Student: The target is the Arf-GAP domain of the Saccharomyces cerevisiae sporulation protein SPS18: ENRKRLLRAKKAAGNNNCFECKSVNPQFVSCSFGIFICVNCANLLRGMGTNIFCVKSITMDNFEEKDVRRVEKSGNNRFGSFLSKNGILQNGIPLREKYDNLFAKSYKRRLANEVRSNDI

The starting design is a 77-residue minibinder: SREERIREKIRELVEEMRREGLLREAEAFVKAVRVYPGPSPESLVEVLIDLLEENSSSEAAKRIIEELKELLRAIRS

Structure prediction before any mutation:
């Protein structure tokens, strides 16, 4: 089922540490970016608004197939590489600027398109 | 260099956007690039495609989108 798939995805390299603070064993996920985050960072990021950053609890929320597929295709390492490759993952960047920009928006849109493709 | 030629083509397409009346989209792109000066050519092209597809259905936008998609395929080859 979908929760078990998320727990398996969490075991992949990079995903058992919060994307933002590196705390071990994150219990939240952004389905749109496909990244794992801890409770403290989830609370901070939730404040940006659900249209920018939507956060779900792995244990408390329900997940659709498309949500799980986005997490499986993305992951902390892929999104981190995207930000680094594009010069966005720098010290001192405000938290909102990391996620609320045209490049982050494009990442989310393209990730969603990848999971909607009928690849077998 | 290959990257310089790709970046020049991107600039040409943004100017074509301006000439064709896609000013809001062109300005949104230029503003974003000023804030984040390091994006790869692939990301620049992807953002332009997304901006046009989300904000315009004009024939000029469709033509420019197809040119951007062709450029994207060339970048990825």
């Amino acid at each position: 089922e979908n929760r078990k798939r998320l727990l398996r995805a969490k075991k992949a390299a990079g995903n058992n540490n919060c994307f933002e603070c590196k705390s071990v064993n994150p219990q939240f996920v952004s389905c749109s970016f496909g990244i794992f985050i801890c409770v403290n960072c989830a609370n901070l990021l939730r404040g940006m608004g659900t249209n920018i950053f939507c956060v779900k609890s792995i244990t408390m929320d329900n997940f659709e197939e498309k949500d799980v597929r986005r997490v499986e295709k993305s992951g902390n390492n892929r999104f981190g590489s995207f930000l680094s490759k594009n010069g966005i993952l720098q010290n001192g960047i405000p938290l909102r600027e990391k996620y609320d920009n045209l490049f982050a928006k494009s990442y989310k849109r393209r990730l969603a398109n990848e999971v909607r493709s009928n690849d077998i | 260099s290959r990257e310089e030629r790709i970046r020049e083509k991107i600039r040409e397409l943004v100017e074509e956007m301006r000439r064709e009346g896609l000013l809001r989209e062109a300005e949104a792109f230029v503003k974003a690039v000023r804030v984040y000066p390091g994006p790869s050519p692939e990301s620049l092209v992807e953002v332009l495609i997304d901006l046009l597809e989300e904000n315009s259905s004009s024939e000029a936008a469709k033509r420019i989108i197809e040119e951007l998609k062709e450029l994207l395929r060339a970048i990825r080859s």

What is the site like?

Tutor: The target offers a hydrophobic patch of Ile88, Leu102 and Phe103, along with Lys85, Asn86, Glu97 and a basic helical stretch bearing Lys105, Arg109 and Arg110. Every structure and effect on binding here is computed rather than measured. Each step edits the parent, the best design so far.

Student: Is Ser40His bad news for binding?

Tutor: No, good news: predicted binding rises. This binder loop residue keeps its backbone hydrogen bond to target Asn86, and the new ring rests against target Lys85, probably burying more surface. This becomes the parent.

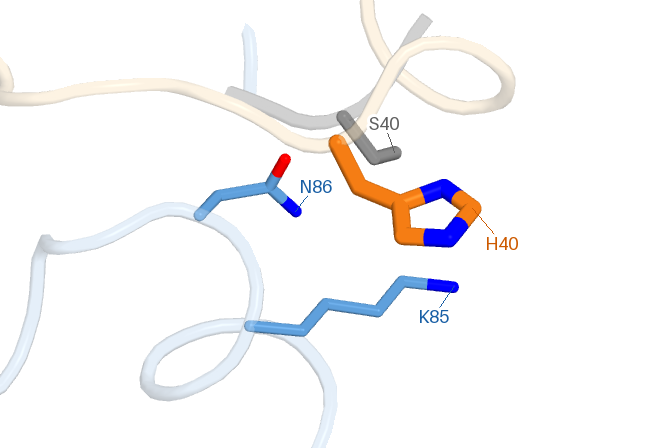
Ser40His beside target Lys85 and Asn86, with the old side chain gray, the new one orange and target residues blue. Each close-up shows one of several predicted models, with close polar atoms joined by dashes; the text goes by what most predictions agree on, which may be fewer bonds.

Student: Would skipping Ala32Trp mean missing a better binder?

Tutor: No, predicted binding falls steeply. Alanine, on binder helix 2, touches target Leu102. Tryptophan also reaches target Asn101 and Phe103, but binder Tyr36, Pro39 and His40 each lose a contact. The rigid indole may displace that loop. The parent stays.

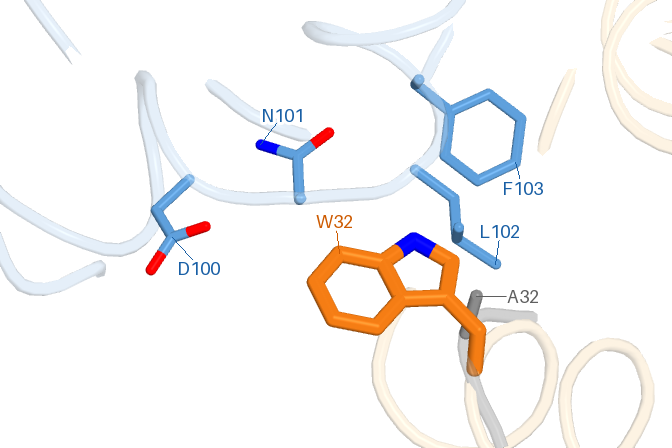
Ala32Trp near target Asn101, Leu102 and Phe103.

Student: Is the Asp50Gln variant a weaker or stronger partner?

Tutor: Weaker, by prediction, so it is dropped. Aspartate, on binder helix 3, hydrogen-bonds to target Ser106 and forms salt bridges with Arg109 and Arg110. Glutamine merely lies against target Lys105. Losing the charge beside two arginines seems costly, even though binder Glu42 and Glu46 now pair with target Arg110.

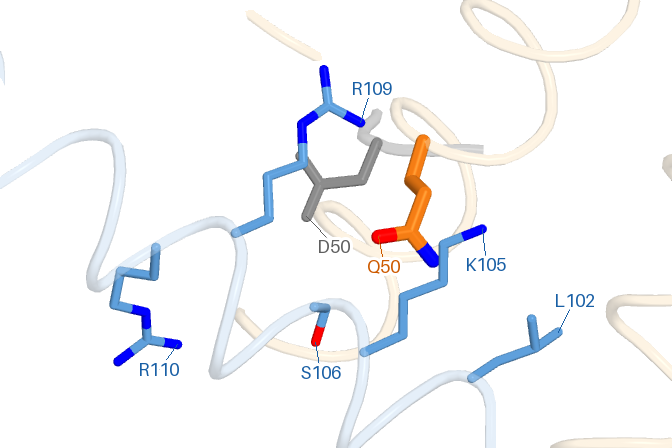
Asp50Gln among target Lys105, Ser106, Arg109 and Arg110.

Student: Characterise the outcome of Tyr36Phe with Glu46Asn.

Tutor: Improved binding, as modelled, and both carry forward. In the binder loop, Phe36 gives up tyrosine's hydrogen bond to the target Glu97 backbone but still sits against Ile88, Asn101 and Phe103. On helix 3, Asn46 keeps contact with target Arg110 and adds a hydrogen bond to it. Neither edit can be credited alone.

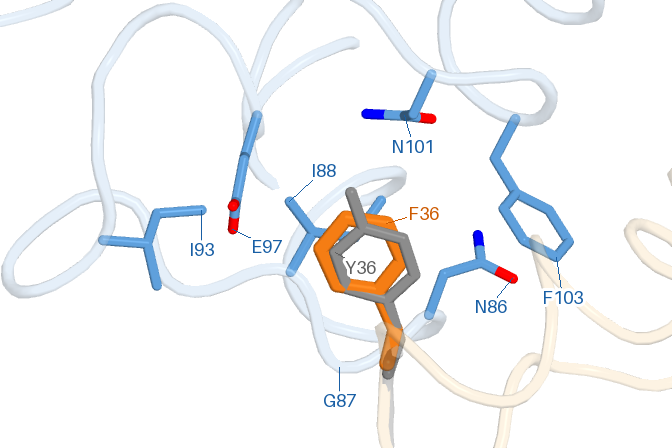
Tyr36Phe amid target Ile88, Glu97, Asn101 and Phe103.

Student: Is Pro39Asn neutral for binding?

Tutor: No, it is predicted to be detrimental, and the parent stands. This loop position still touches target Phe103 and adds Asn86, so the contacts don't explain the loss. Perhaps a polar amide suits the aromatic neighbour poorly.

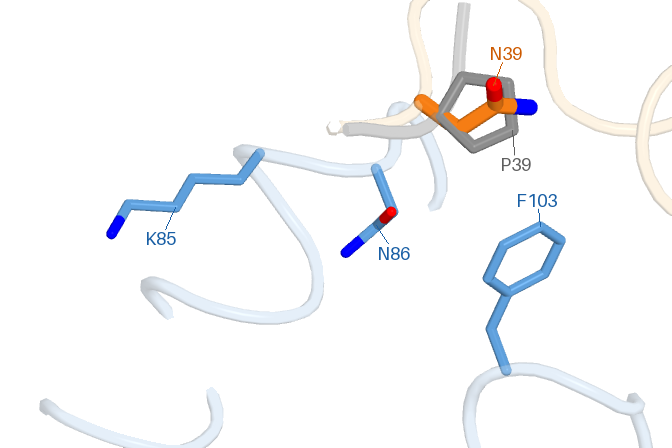
Pro39Asn near target Lys85, Asn86 and Phe103.

Student: Is Ala32Met plus Ile49Asp bad news?

Tutor: Yes, predicted binding suffers badly, and neither is kept. In the parent, Ala32 touches target Leu102, while Ile49 on helix 3 only grazes target Arg109. The variant cannot be placed reliably on the target, so there are no new contacts to interpret.

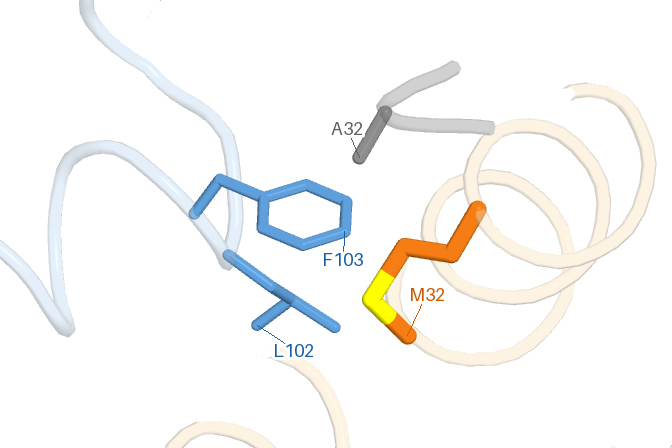
Ala32Met near target Leu102 and Phe103, with the old binder laid onto the new pose.

Student: I'm tempted to drop Pro39Ala. Would I miss a better binder?

Tutor: Yes, keep it; it is expected to bind better and becomes the parent. Alanine meets target Phe103 as proline does, so the contacts offer no explanation. A small nonpolar residue without proline's backbone constraint may let the loop settle.

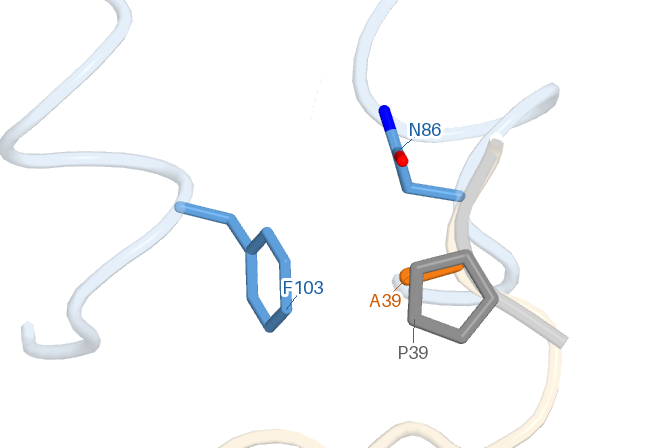
Pro39Ala beside target Asn86 and Phe103.

Student: Does Phe36Ser with Asp50Tyr make a weaker or stronger partner?

Tutor: Much weaker, the prediction says, so both are discarded. Ser36 still touches target Phe103 and hydrogen-bonds to the Asn86 backbone, but loses the ring's contacts with Ile88, Ile93 and Asn101. Tyr50 lies along the target helix without aspartate's hydrogen bond or salt bridges. Either loss could matter.

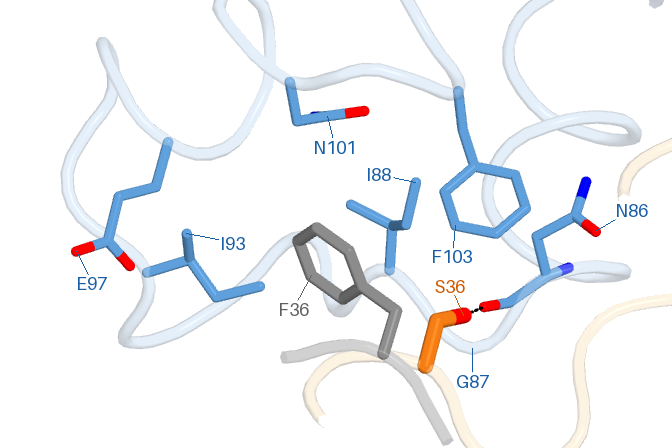
Phe36Ser amid target Asn86, Ile88, Ile93 and Phe103.

Student: Characterise His40Ser, Asn46Tyr and Ala74Glu together.

Tutor: Essentially unchanged predicted binding, so the parent stays. Ser40 trades contact with target Lys85 for another hydrogen bond to Asn86. Tyr46 touches target Arg110 without asparagine's hydrogen bonding. Position 74, on binder helix 4, has no lasting contact either way. Gains and losses may cancel.

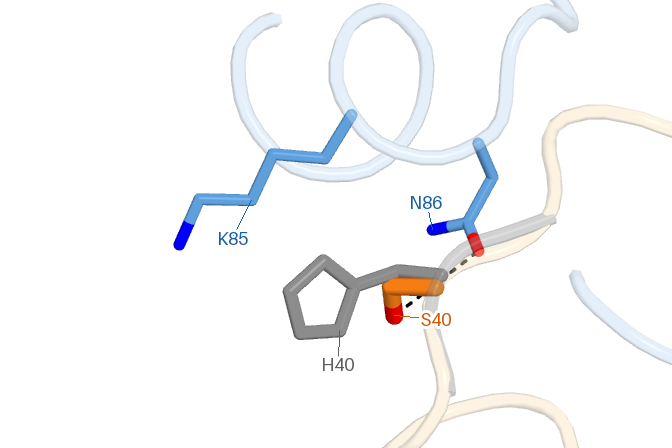
His40Ser beside target Lys85 and Asn86.

Student: Is the combination of Glu15Gly, Val35Arg and Leu44Gln neutral?

Tutor: No, it is slightly beneficial in the prediction, and all three carry forward. On binder helix 2, Arg35 lies against target Glu97 and forms a salt bridge, where valine has no stable contact. On helix 3, Gln44 only brushes target Phe103, which leucine packs against. Position 15, on helix 1, stays out of the interface. The salt bridge plausibly helps, but is not isolated.

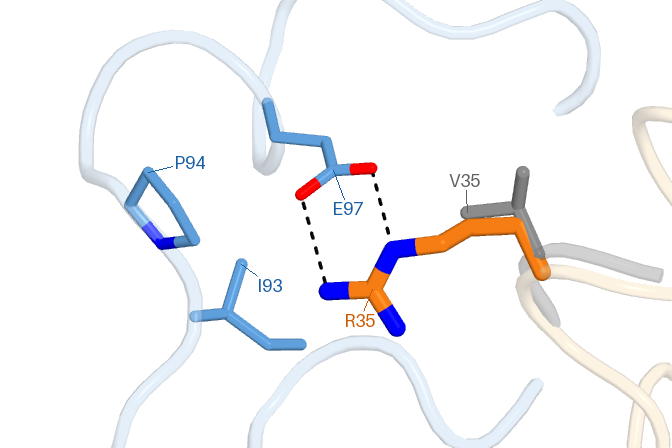
Val35Arg near target Ile93, Pro94 and Glu97.

Student: Are Lys31Arg and Ser57Thr bad news?

Tutor: No, neutral news: predicted binding hardly moves, and neither is adopted. That is probably because these binder positions, on helix 2 and in a loop, have no persistent target contact before or after.

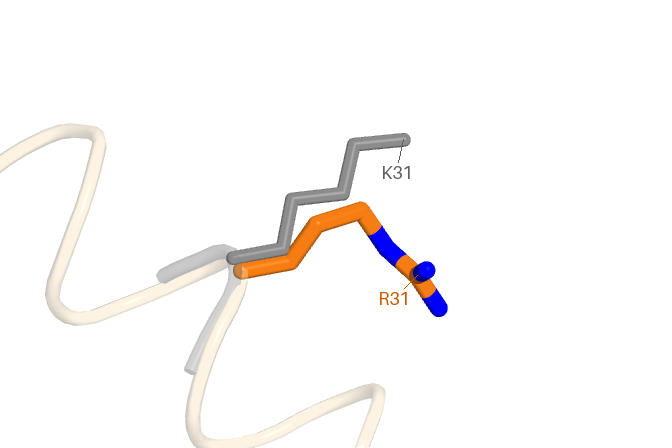
Lys31Arg, with no target residue close enough to draw.

Student: Would dropping Ala39His mean missing a better binder?

Tutor: No, drop it; modelled binding declines. In the current parent, alanine nestles against target Asn86 and Phe103. Histidine exchanges those contacts for a hydrogen bond between its backbone and that of target Lys85, while binder His40 loses its bond to target Asn86. The larger side chain seems to shift the loop.

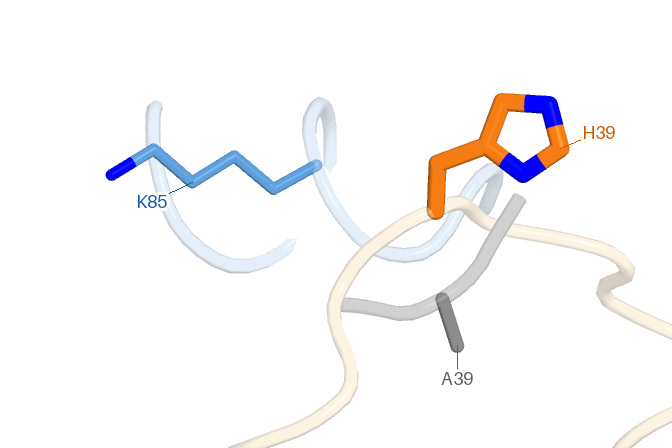
Ala39His near target Lys85, with the old binder laid onto the new pose.

Student: Is the Asn46Gln variant weaker or stronger?

Tutor: Apparently neither, as computed, so the parent stays. Both amides touch target Arg110 and hydrogen-bond to it. Binder Asp50 loses its salt bridge to that arginine while binder Glu42 gains one to target Lys85, possibly an even trade.

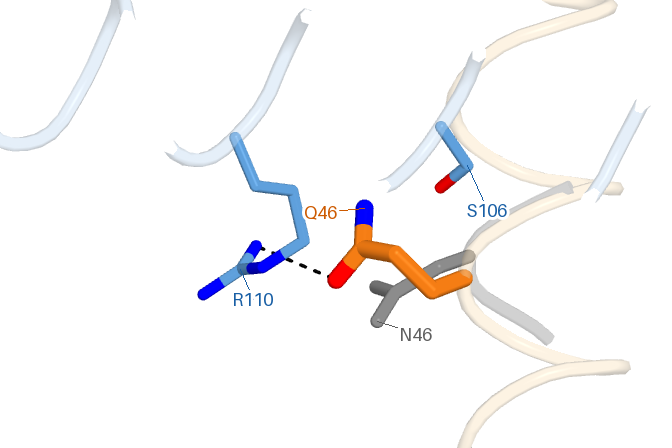
Asn46Gln beside target Ser106 and Arg110.

Student: Characterise Ala32Met with Asn46Trp.

Tutor: Predicted binding is about the same, and neither is kept. Met32 adds target Asn101 to alanine's contacts with Leu102 and Phe103. Trp46 leans on target Arg110 but loses the hydrogen bond. Flexible methionine is tolerated here, which suggests Ile49Asp lies behind the earlier steep drop, although the backgrounds differ.

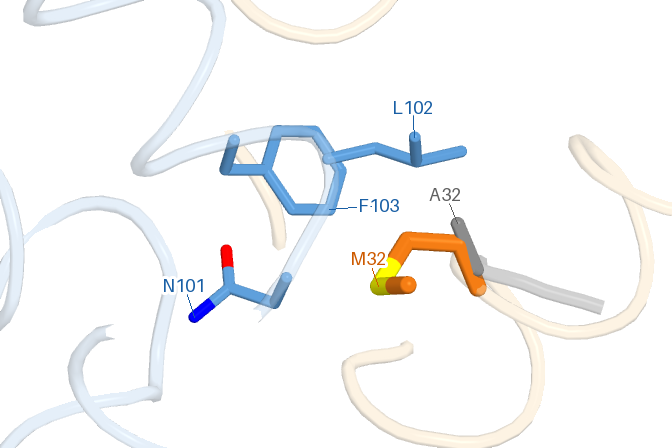
Ala32Met beside target Asn101, Leu102 and Phe103.

Student: Which design is best overall?

Tutor: The parent from step ten, carrying Glu15Gly, Val35Arg, Tyr36Phe, Pro39Ala, Ser40His, Leu44Gln and Glu46Asn. It is predicted to bind far better than the start, with a confidently modelled interface: SREERIREKIRELVGEMRREGLLREAEAFVKAVRRFPGAHPESQVNVLIDLLEENSSSEAAKRIIEELKELLRAIRS

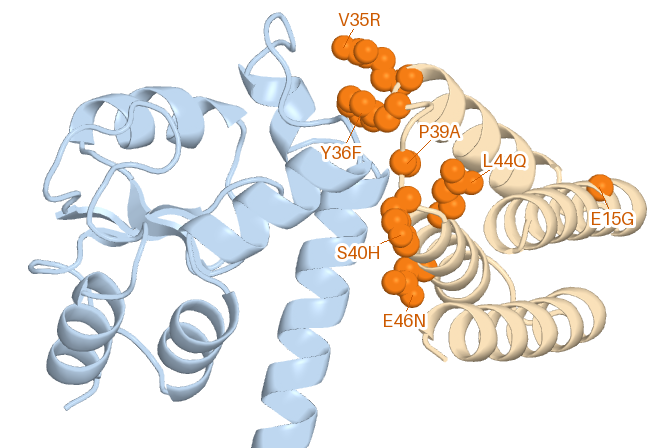
The final complex, target pale blue and binder pale orange, with side chains that differ from the start as orange spheres.

Student: What does this target want from a binder?

Tutor: The predictions favor nonpolar cover for its hydrophobic patch: binder Phe36 against target Ile88, Ile93 and Phe103, a small Ala39 beside Phe103, and binder Ala32, Val47 and Leu51 on target Leu102. They also favor acidic side chains facing target Lys105, Arg109 and Arg110, notably binder Asp50, accompanied by the unedited Glu53 and Glu54.

Around these, binder His40 suits target Lys85 and Asn86, and binder Arg35 may help by pairing with target Glu97. Binder position 46 appears to accept varied side chains against target Arg110.

On the binder, the predictions argue against tryptophan at 32, asparagine or histidine at 39, and removing the charge at 50. Serine at 36 and aspartate at 49 are also suspect, though each appears only alongside another edit.